Student: The target is a bacterial YbaK/aminoacyl-tRNA synthetase-associated domain-containing protein: MTQRMGKEEVIAFLHDGGCEFEIVEHEAVFTMEGMEALNLPFGEEVVKNLFLRDDKKRNYYLVVMPEDKPANLKELRTKLEARPLRFASEDDLAQYLGLRGGAVSPFGVLNDEDAAVQVVFDEELRGYRGLGVHPNDNTATLHVALDDMVRIIESHGNSMRFVELSRPEPEE

The starting nanobody, numbered sequentially along its chain, is: EVQLVESGGGLVQPGRSLTLSCAASGFTLSLLPSGWYRQAPGKQRELVAAILDDKTIYADSVKGRFTISRDNAKNSIYLQMNSLRPEDTALYYCAAWQGIGEPPYWGQGTQVTVSS

Predicted structure:
Amino acid sequence: MTQRMGKEEVIAFLHDGGCEFEIVEHEAVFTMEGMEALNLPFGEEVVKNLFLRDDKKRNYYLVVMPEDKPANLKELRTKLEARPLRFASEDDLAQYLGLRGGAVSPFGVLNDEDAAVQVVFDEELRGYRGLGVHPNDNTATLHVALDDMVRIIESHGNSMRFVELSRPEPEE
Amino acid sequence: EVQLVESGGGLVQPGRSLTLSCAASGFTLSLLPSGWYRQAPGKQRELVAAILDDKTIYADSVKGRFTISRDNAKNSIYLQMNSLRPEDTALYYCAAWQGIGEPPYWGQGTQVTVSS
């Protein structure tokens, strides 16, 4: 029986790998308003994670981007040279990433036994000191350096790339 | 295809009650965080209530007056709105999401107007 990588397993994985991280444990959160209310010390570096698939259910993408940047699936399609994109199903979250709704995280790739999910980072994240993400569980939030996240994903065998995603122009 | 369809909005007098319904198709609503947002003219969209598993969250302005519930057999969520006030007047949207901070799935909205 293969053990799924949940909260405790992800934390142990980071310790065993010698990764520096900050962690805050909290009550389960599943809304952005709830996350903001936590007043995390790295709250401005919490990222959003979009689990997407193409219209043929052949390619799956985990997109990691700034929380305050609107997602644009048409732009993503173009820049990934993909077929039309949509959000992957709740069954896809469980099957590919071993995740439940409310707990989507790049650490879900540790559950992707076939390394089938393609990971996409927004170039803007290179300016962050670290990424605020869940350890596959919505009762804690980690702050982990981007370089460590990249190394973990590459070592697991998933494809990974950086893409520049636009911000809408602000109104005057 | 994924759809969220709201119903139950209308014009009501202050102090009265109204029940909003949201039916989901193309996905299983109970496996995702879901809830209600509202937007009054000229204001930002705000969370009203949300539910995941057995946990519920309410905006402070509606606590004690509004109740969110879920019927898994009908793949639906509801918002029971009691003791309605004029400041509850807004377009109410049903939403569902994968993880924190991602764009939610949205319905088209149902108008609630509280006025004499």

How does it sit?

Tutor: Binder Pro33, Ala50, Leu52, Lys55 and Ile57 surround target Phe30, while CDR1 leans on target Glu90. In CDR3, Gln98 hydrogen-bonds to the target's backbone, and Ile100 rests against target Met32 and Met35. However plausible, all the structures and binding effects here are computed, not measured.

Student: Does L52R make this nanobody a weaker binder?

Tutor: Yes, it is predicted to be far weaker. Leu52 lies against target Phe30, whereas the arginine design has no reliable pose. A long, charged side chain probably suits that ring poorly.

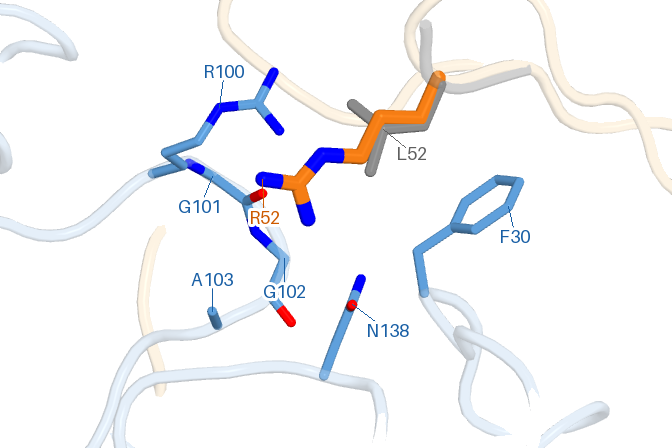
L52R overlaid on the earlier pose near target Phe30 and Arg100, with the old side chain gray, the new orange and target residues blue. Only one of the repeated predictions is pictured each time, with dashes for its possible hydrogen bonds; the discussion ignores those that don't recur across predictions.

Student: Is E102N deleterious to binding?

Tutor: Yes, severely so in the prediction. Binder Glu102 only grazes target Lys48 and Leu50, yet asparagine leaves the placement uncertain. Attraction to the lysine may matter, but such light contacts hardly explain the loss.

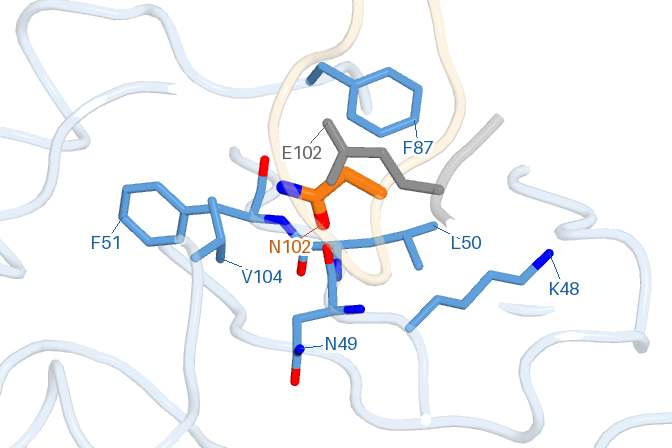
E102N overlaid on the earlier pose near target Lys48 and Leu50.

Student: Does L32H give the target a stronger partner?

Tutor: No, a much weaker one is predicted. Leu32 leans on target Glu90, and no dependable complex emerges with histidine, whose rigid, polar ring may fit less well.

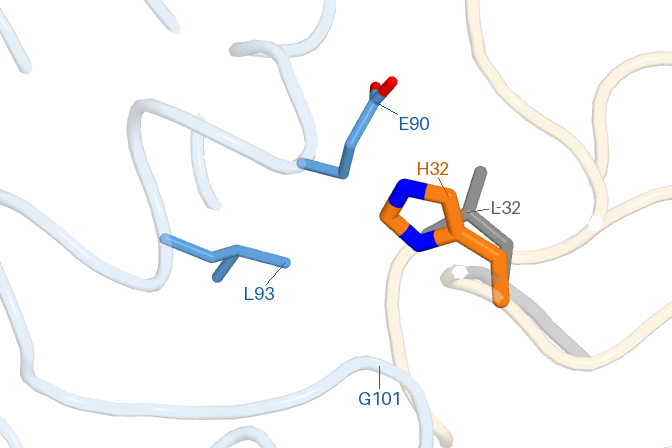
L32H overlaid on the earlier pose near target Glu90 and Leu93.

Student: Would you expect L52D to loosen the hold?

Tutor: Yes, the predicted hold loosens greatly. Aspartate puts a charge where leucine covers target Phe30, and the pose becomes unreliable, again suggesting a need for a nonpolar side chain.

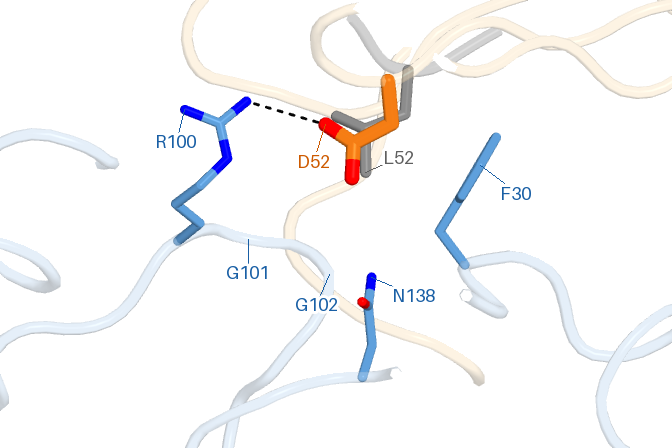
L52D near target Phe30 and Arg100.

Student: Does P104Q leave binding intact?

Tutor: Yes, and predicted binding improves. Proline makes no lasting contact, while glutamine reaches target Phe87, which may explain the gain. Elsewhere, binder Lys55 picks up target Ala28, Gln98 loses its bond to target Phe51, and Ile100 leaves target Thr31. This design becomes the template, the one further swaps build on.

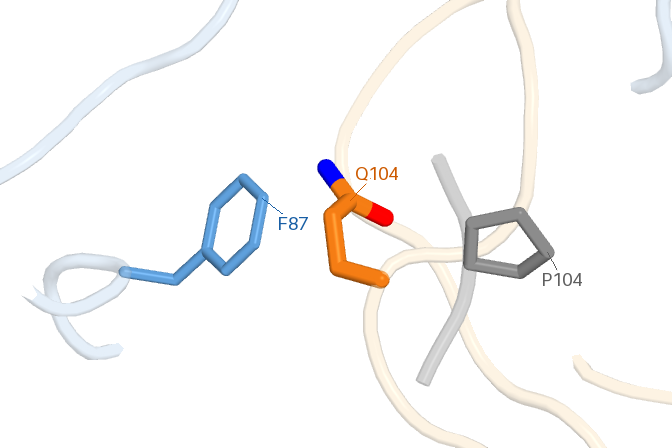
P104Q beside target Phe87.

Student: Does Q98W weaken the binder?

Tutor: Yes, predicted binding is far weaker. Tryptophan still touches target Phe87 and Leu93 but loses glutamine's hydrogen bond to the target's Ala88 backbone. The large ring may be hard to accommodate.

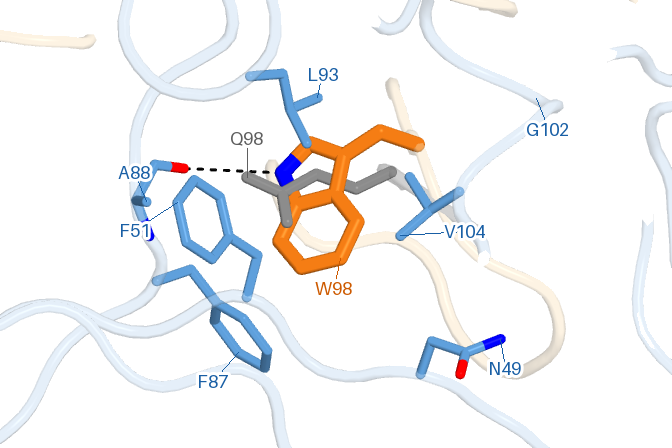
Q98W among target Phe87, Ala88 and Leu93.

Student: Is P33L deleterious?

Tutor: Yes, it is predicted to be very harmful. Pro33 nestles against target Phe30, Gly101 and Gly102, and the leucine design finds no convincing pose. This spot probably needs proline's compactness or rigidity.

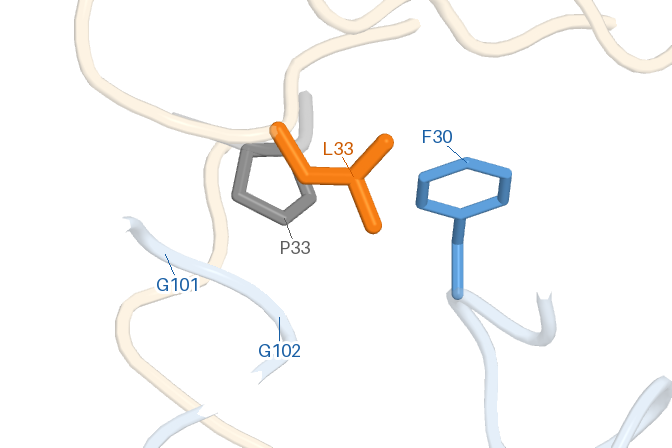
P33L near target Phe30, Gly101 and Gly102.

Student: Does G99D give the target a stronger partner than the template?

Tutor: Yes, a stronger one, as modelled. Glycine merely brushes target Gly102 and Val104. Aspartate rests against Val104 and hydrogen-bonds to both the backbone and side chain of target Asn49, apparently filling an unused polar site. Binder Gln98 also regains its bond to target Phe51. The template now carries P104Q+G99D.

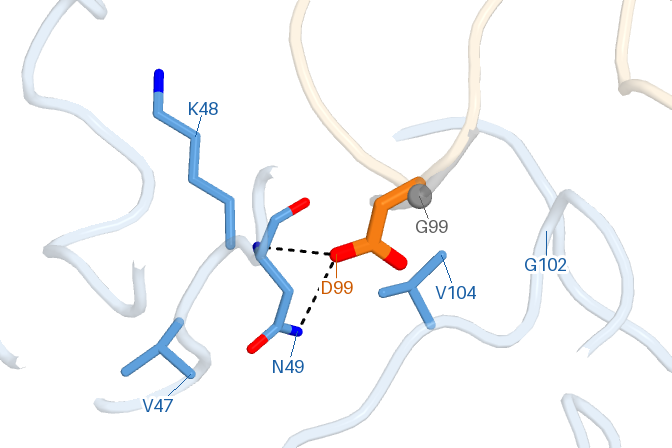
G99D near target Asn49 and Val104.

Student: Would you expect Q98F to loosen the hold?

Tutor: Yes, the computed hold loosens. Phenylalanine lies along target Ala88, Ser89, Glu90 and Leu93, but cannot make glutamine's bonds to the backbone of target Phe51 and Ala88. Binder Asp99 also leaves target Val104. Again, a ring seems a poor fit.

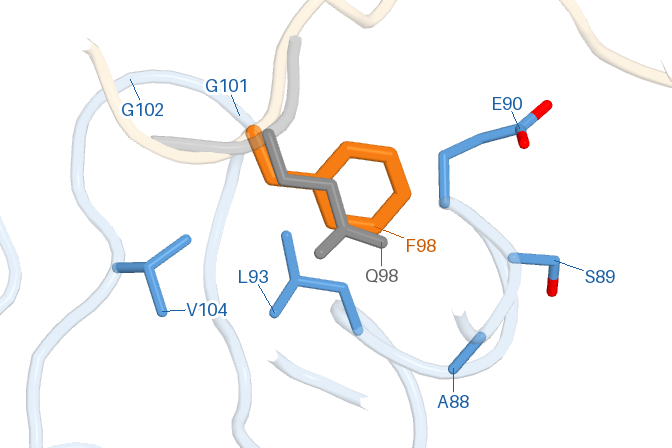
Q98F beside target Ala88, Ser89, Glu90 and Leu93.

Student: Does Q98S leave binding intact?

Tutor: Yes, predicted binding is essentially untouched. Serine loses those same two bonds while keeping, as both rings do, the backbone-to-backbone bond with target Gly102. So bulk probably explains the aromatic losses better than missing hydrogen bonds do. The template keeps Gln98.

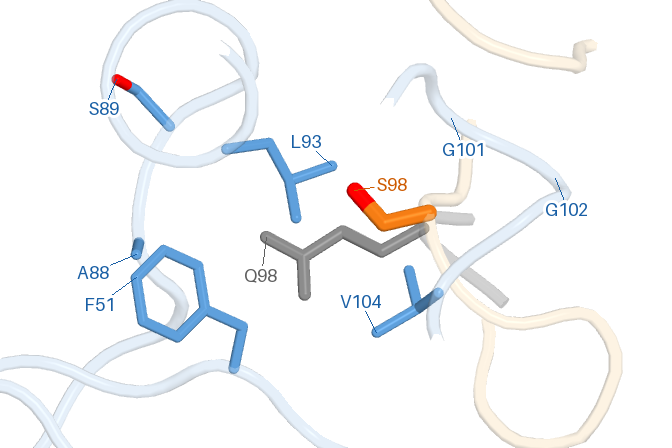
Q98S near target Phe51, Ala88 and Gly102.

Student: Does L52D make the present template a weaker binder?

Tutor: Yes, it is predicted weaker, though less drastically than before. This time aspartate touches target Phe30 and forms a salt bridge with target Arg100, while binder Asp99 loses one bond to target Asn49. The bridge apparently cannot repay the cost of a charge beside the ring.

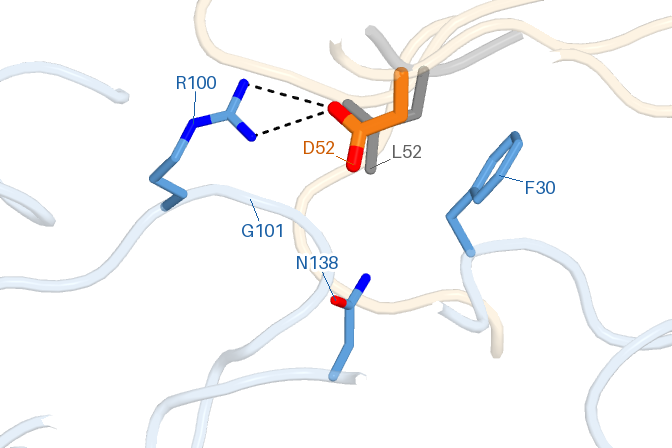
L52D with target Phe30 and Arg100.

Student: Is I100R deleterious?

Tutor: No, it is predicted to be advantageous. Binder Arg100 gives up isoleucine's contact with target Phe30 but keeps target Thr31, Met32 and Met35. It adds a salt bridge to target Glu67 and hydrogen bonds to target His134 and the Val47 backbone. Its hydrocarbon stem seems to preserve the packing while its charged tip reaches polar partners. The swap joins the template.

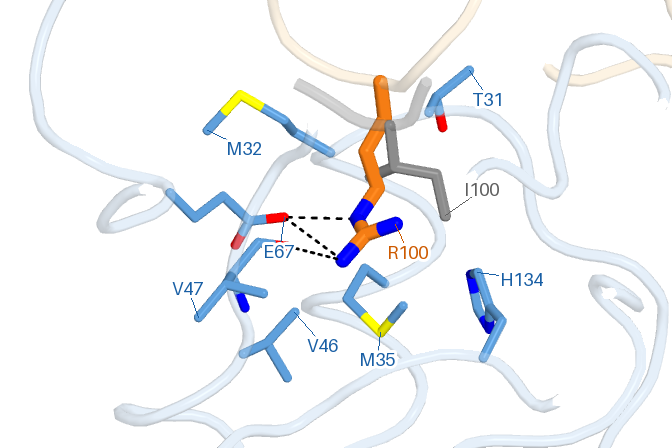
I100R among target Met32, Met35, Val47, Glu67 and His134.

Student: Does L52I give the target a stronger partner?

Tutor: No, a weaker one is predicted. Isoleucine still meets target Phe30, but binder Lys55 loses its salt bridge to target Glu27, and Asp99 loses a bond to target Asn49. Being nonpolar seems insufficient, and branching nearer the backbone may disturb the fit.

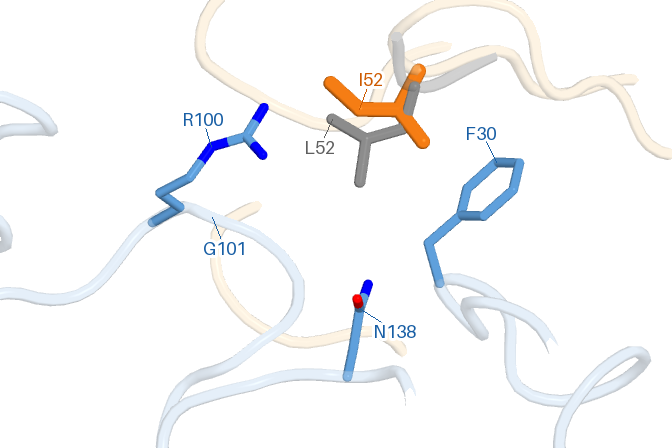
L52I near target Phe30 and Arg100.

Student: Would you expect L31R to loosen the hold?

Tutor: No, the modelled hold is about the same. Arginine keeps leucine's contact with target Glu90 and adds a salt bridge to target Asp91, perhaps too exposed to water to help. The template keeps Leu31.

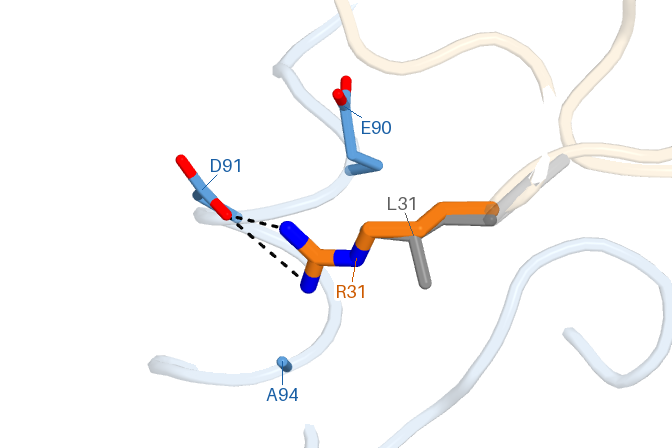
L31R beside target Glu90 and Asp91.

Student: Does S30Y leave binding intact?

Tutor: Yes, the prediction hardly moves. Serine only skims target Arg100, and tyrosine finds no stable partner, so Ser30 stays.

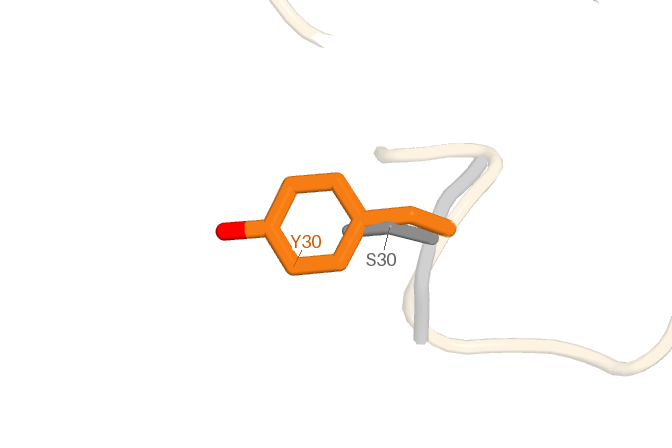
S30Y, with no target residue near enough to draw.

Student: Does Y105Q weaken the binder?

Tutor: No, predicted binding is much the same. In this template Tyr105 scarcely reaches target Ala88, and glutamine makes no lasting contact, so there seems little to lose. Tyrosine stays.

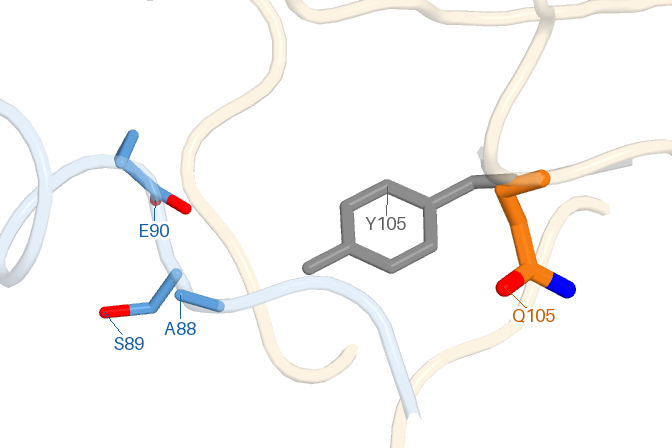
Y105Q near target Ala88, Ser89 and Glu90.

Student: Is T28V deleterious?

Tutor: No, it is computed to be neutral. Both residues bond to target Glu90 through their own backbone, which presumably makes the hydroxyl dispensable. The template keeps Thr28.

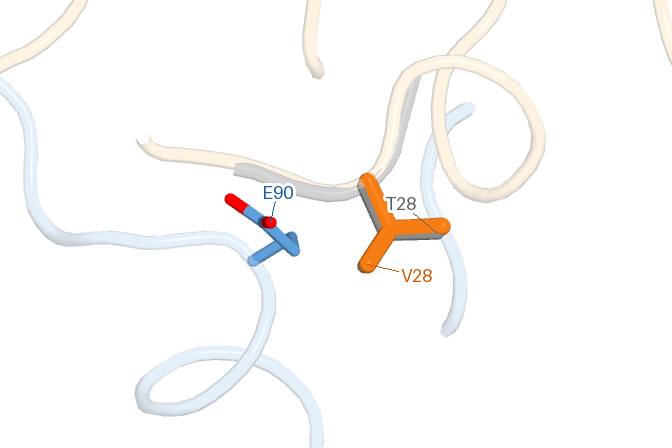
T28V beside target Glu90.

Student: Does Q104S give the target a stronger partner?

Tutor: No, an equivalent one is predicted. Serine also touches target Phe87, and binder Gln98 gains contact with target Phe51, so glutamine's length seems unnecessary at 104. The template is unchanged.

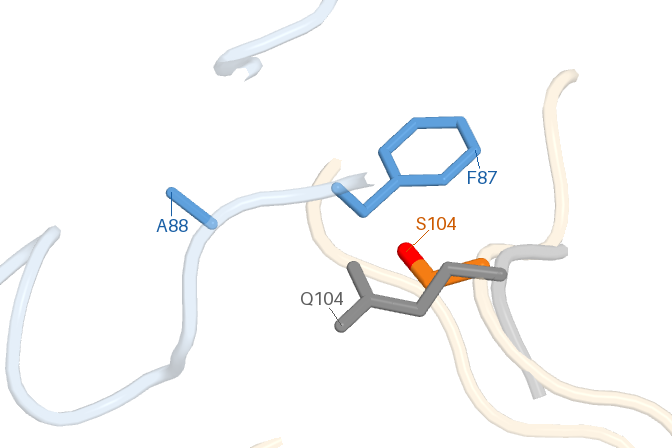
Q104S near target Phe87 and Ala88.

Student: Which design is best overall?

Tutor: G99D+I100R+P104Q, which has a confidently modelled interface and is predicted to bind far better than the start: EVQLVESGGGLVQPGRSLTLSCAASGFTLSLLPSGWYRQAPGKQRELVAAILDDKTIYADSVKGRFTISRDNAKNSIYLQMNSLRPEDTALYYCAAWQDRGEPQYWGQGTQVTVSS

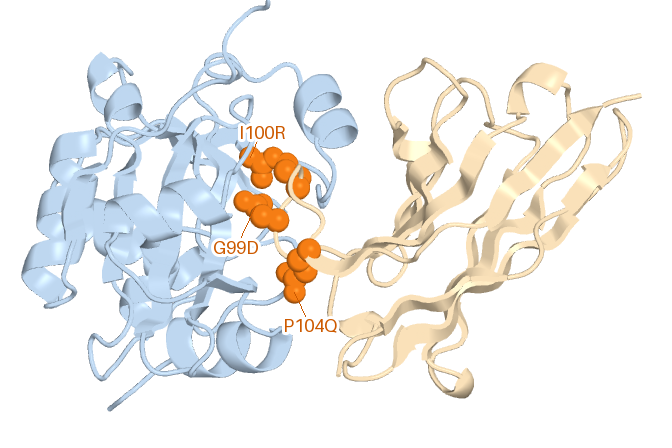
The final complex, target pale blue and binder pale orange, with the G99D+I100R+P104Q side chains as orange spheres.

Student: What does this target want from a binder?

Tutor: The predictions favor a close, nonpolar fit around target Phe30, using binder Pro33 and Leu52, with Leu32 against target Glu90. In CDR3 they favor Asp99 bonding to target Asn49, Arg100 reaching past the target's methionines to its Glu67, and glutamine or serine at 104 against target Phe87. They also favor keeping binder Glu102, which forms a salt bridge with target Lys48 in the final design.

Binder positions 28, 30, 31 and 105 tolerate their swaps without gain, and 98 accepts glutamine or serine. The predictions argue against aromatic rings at 98, charge or beta-branching at 52, histidine at 32, leucine at 33 and asparagine at 102.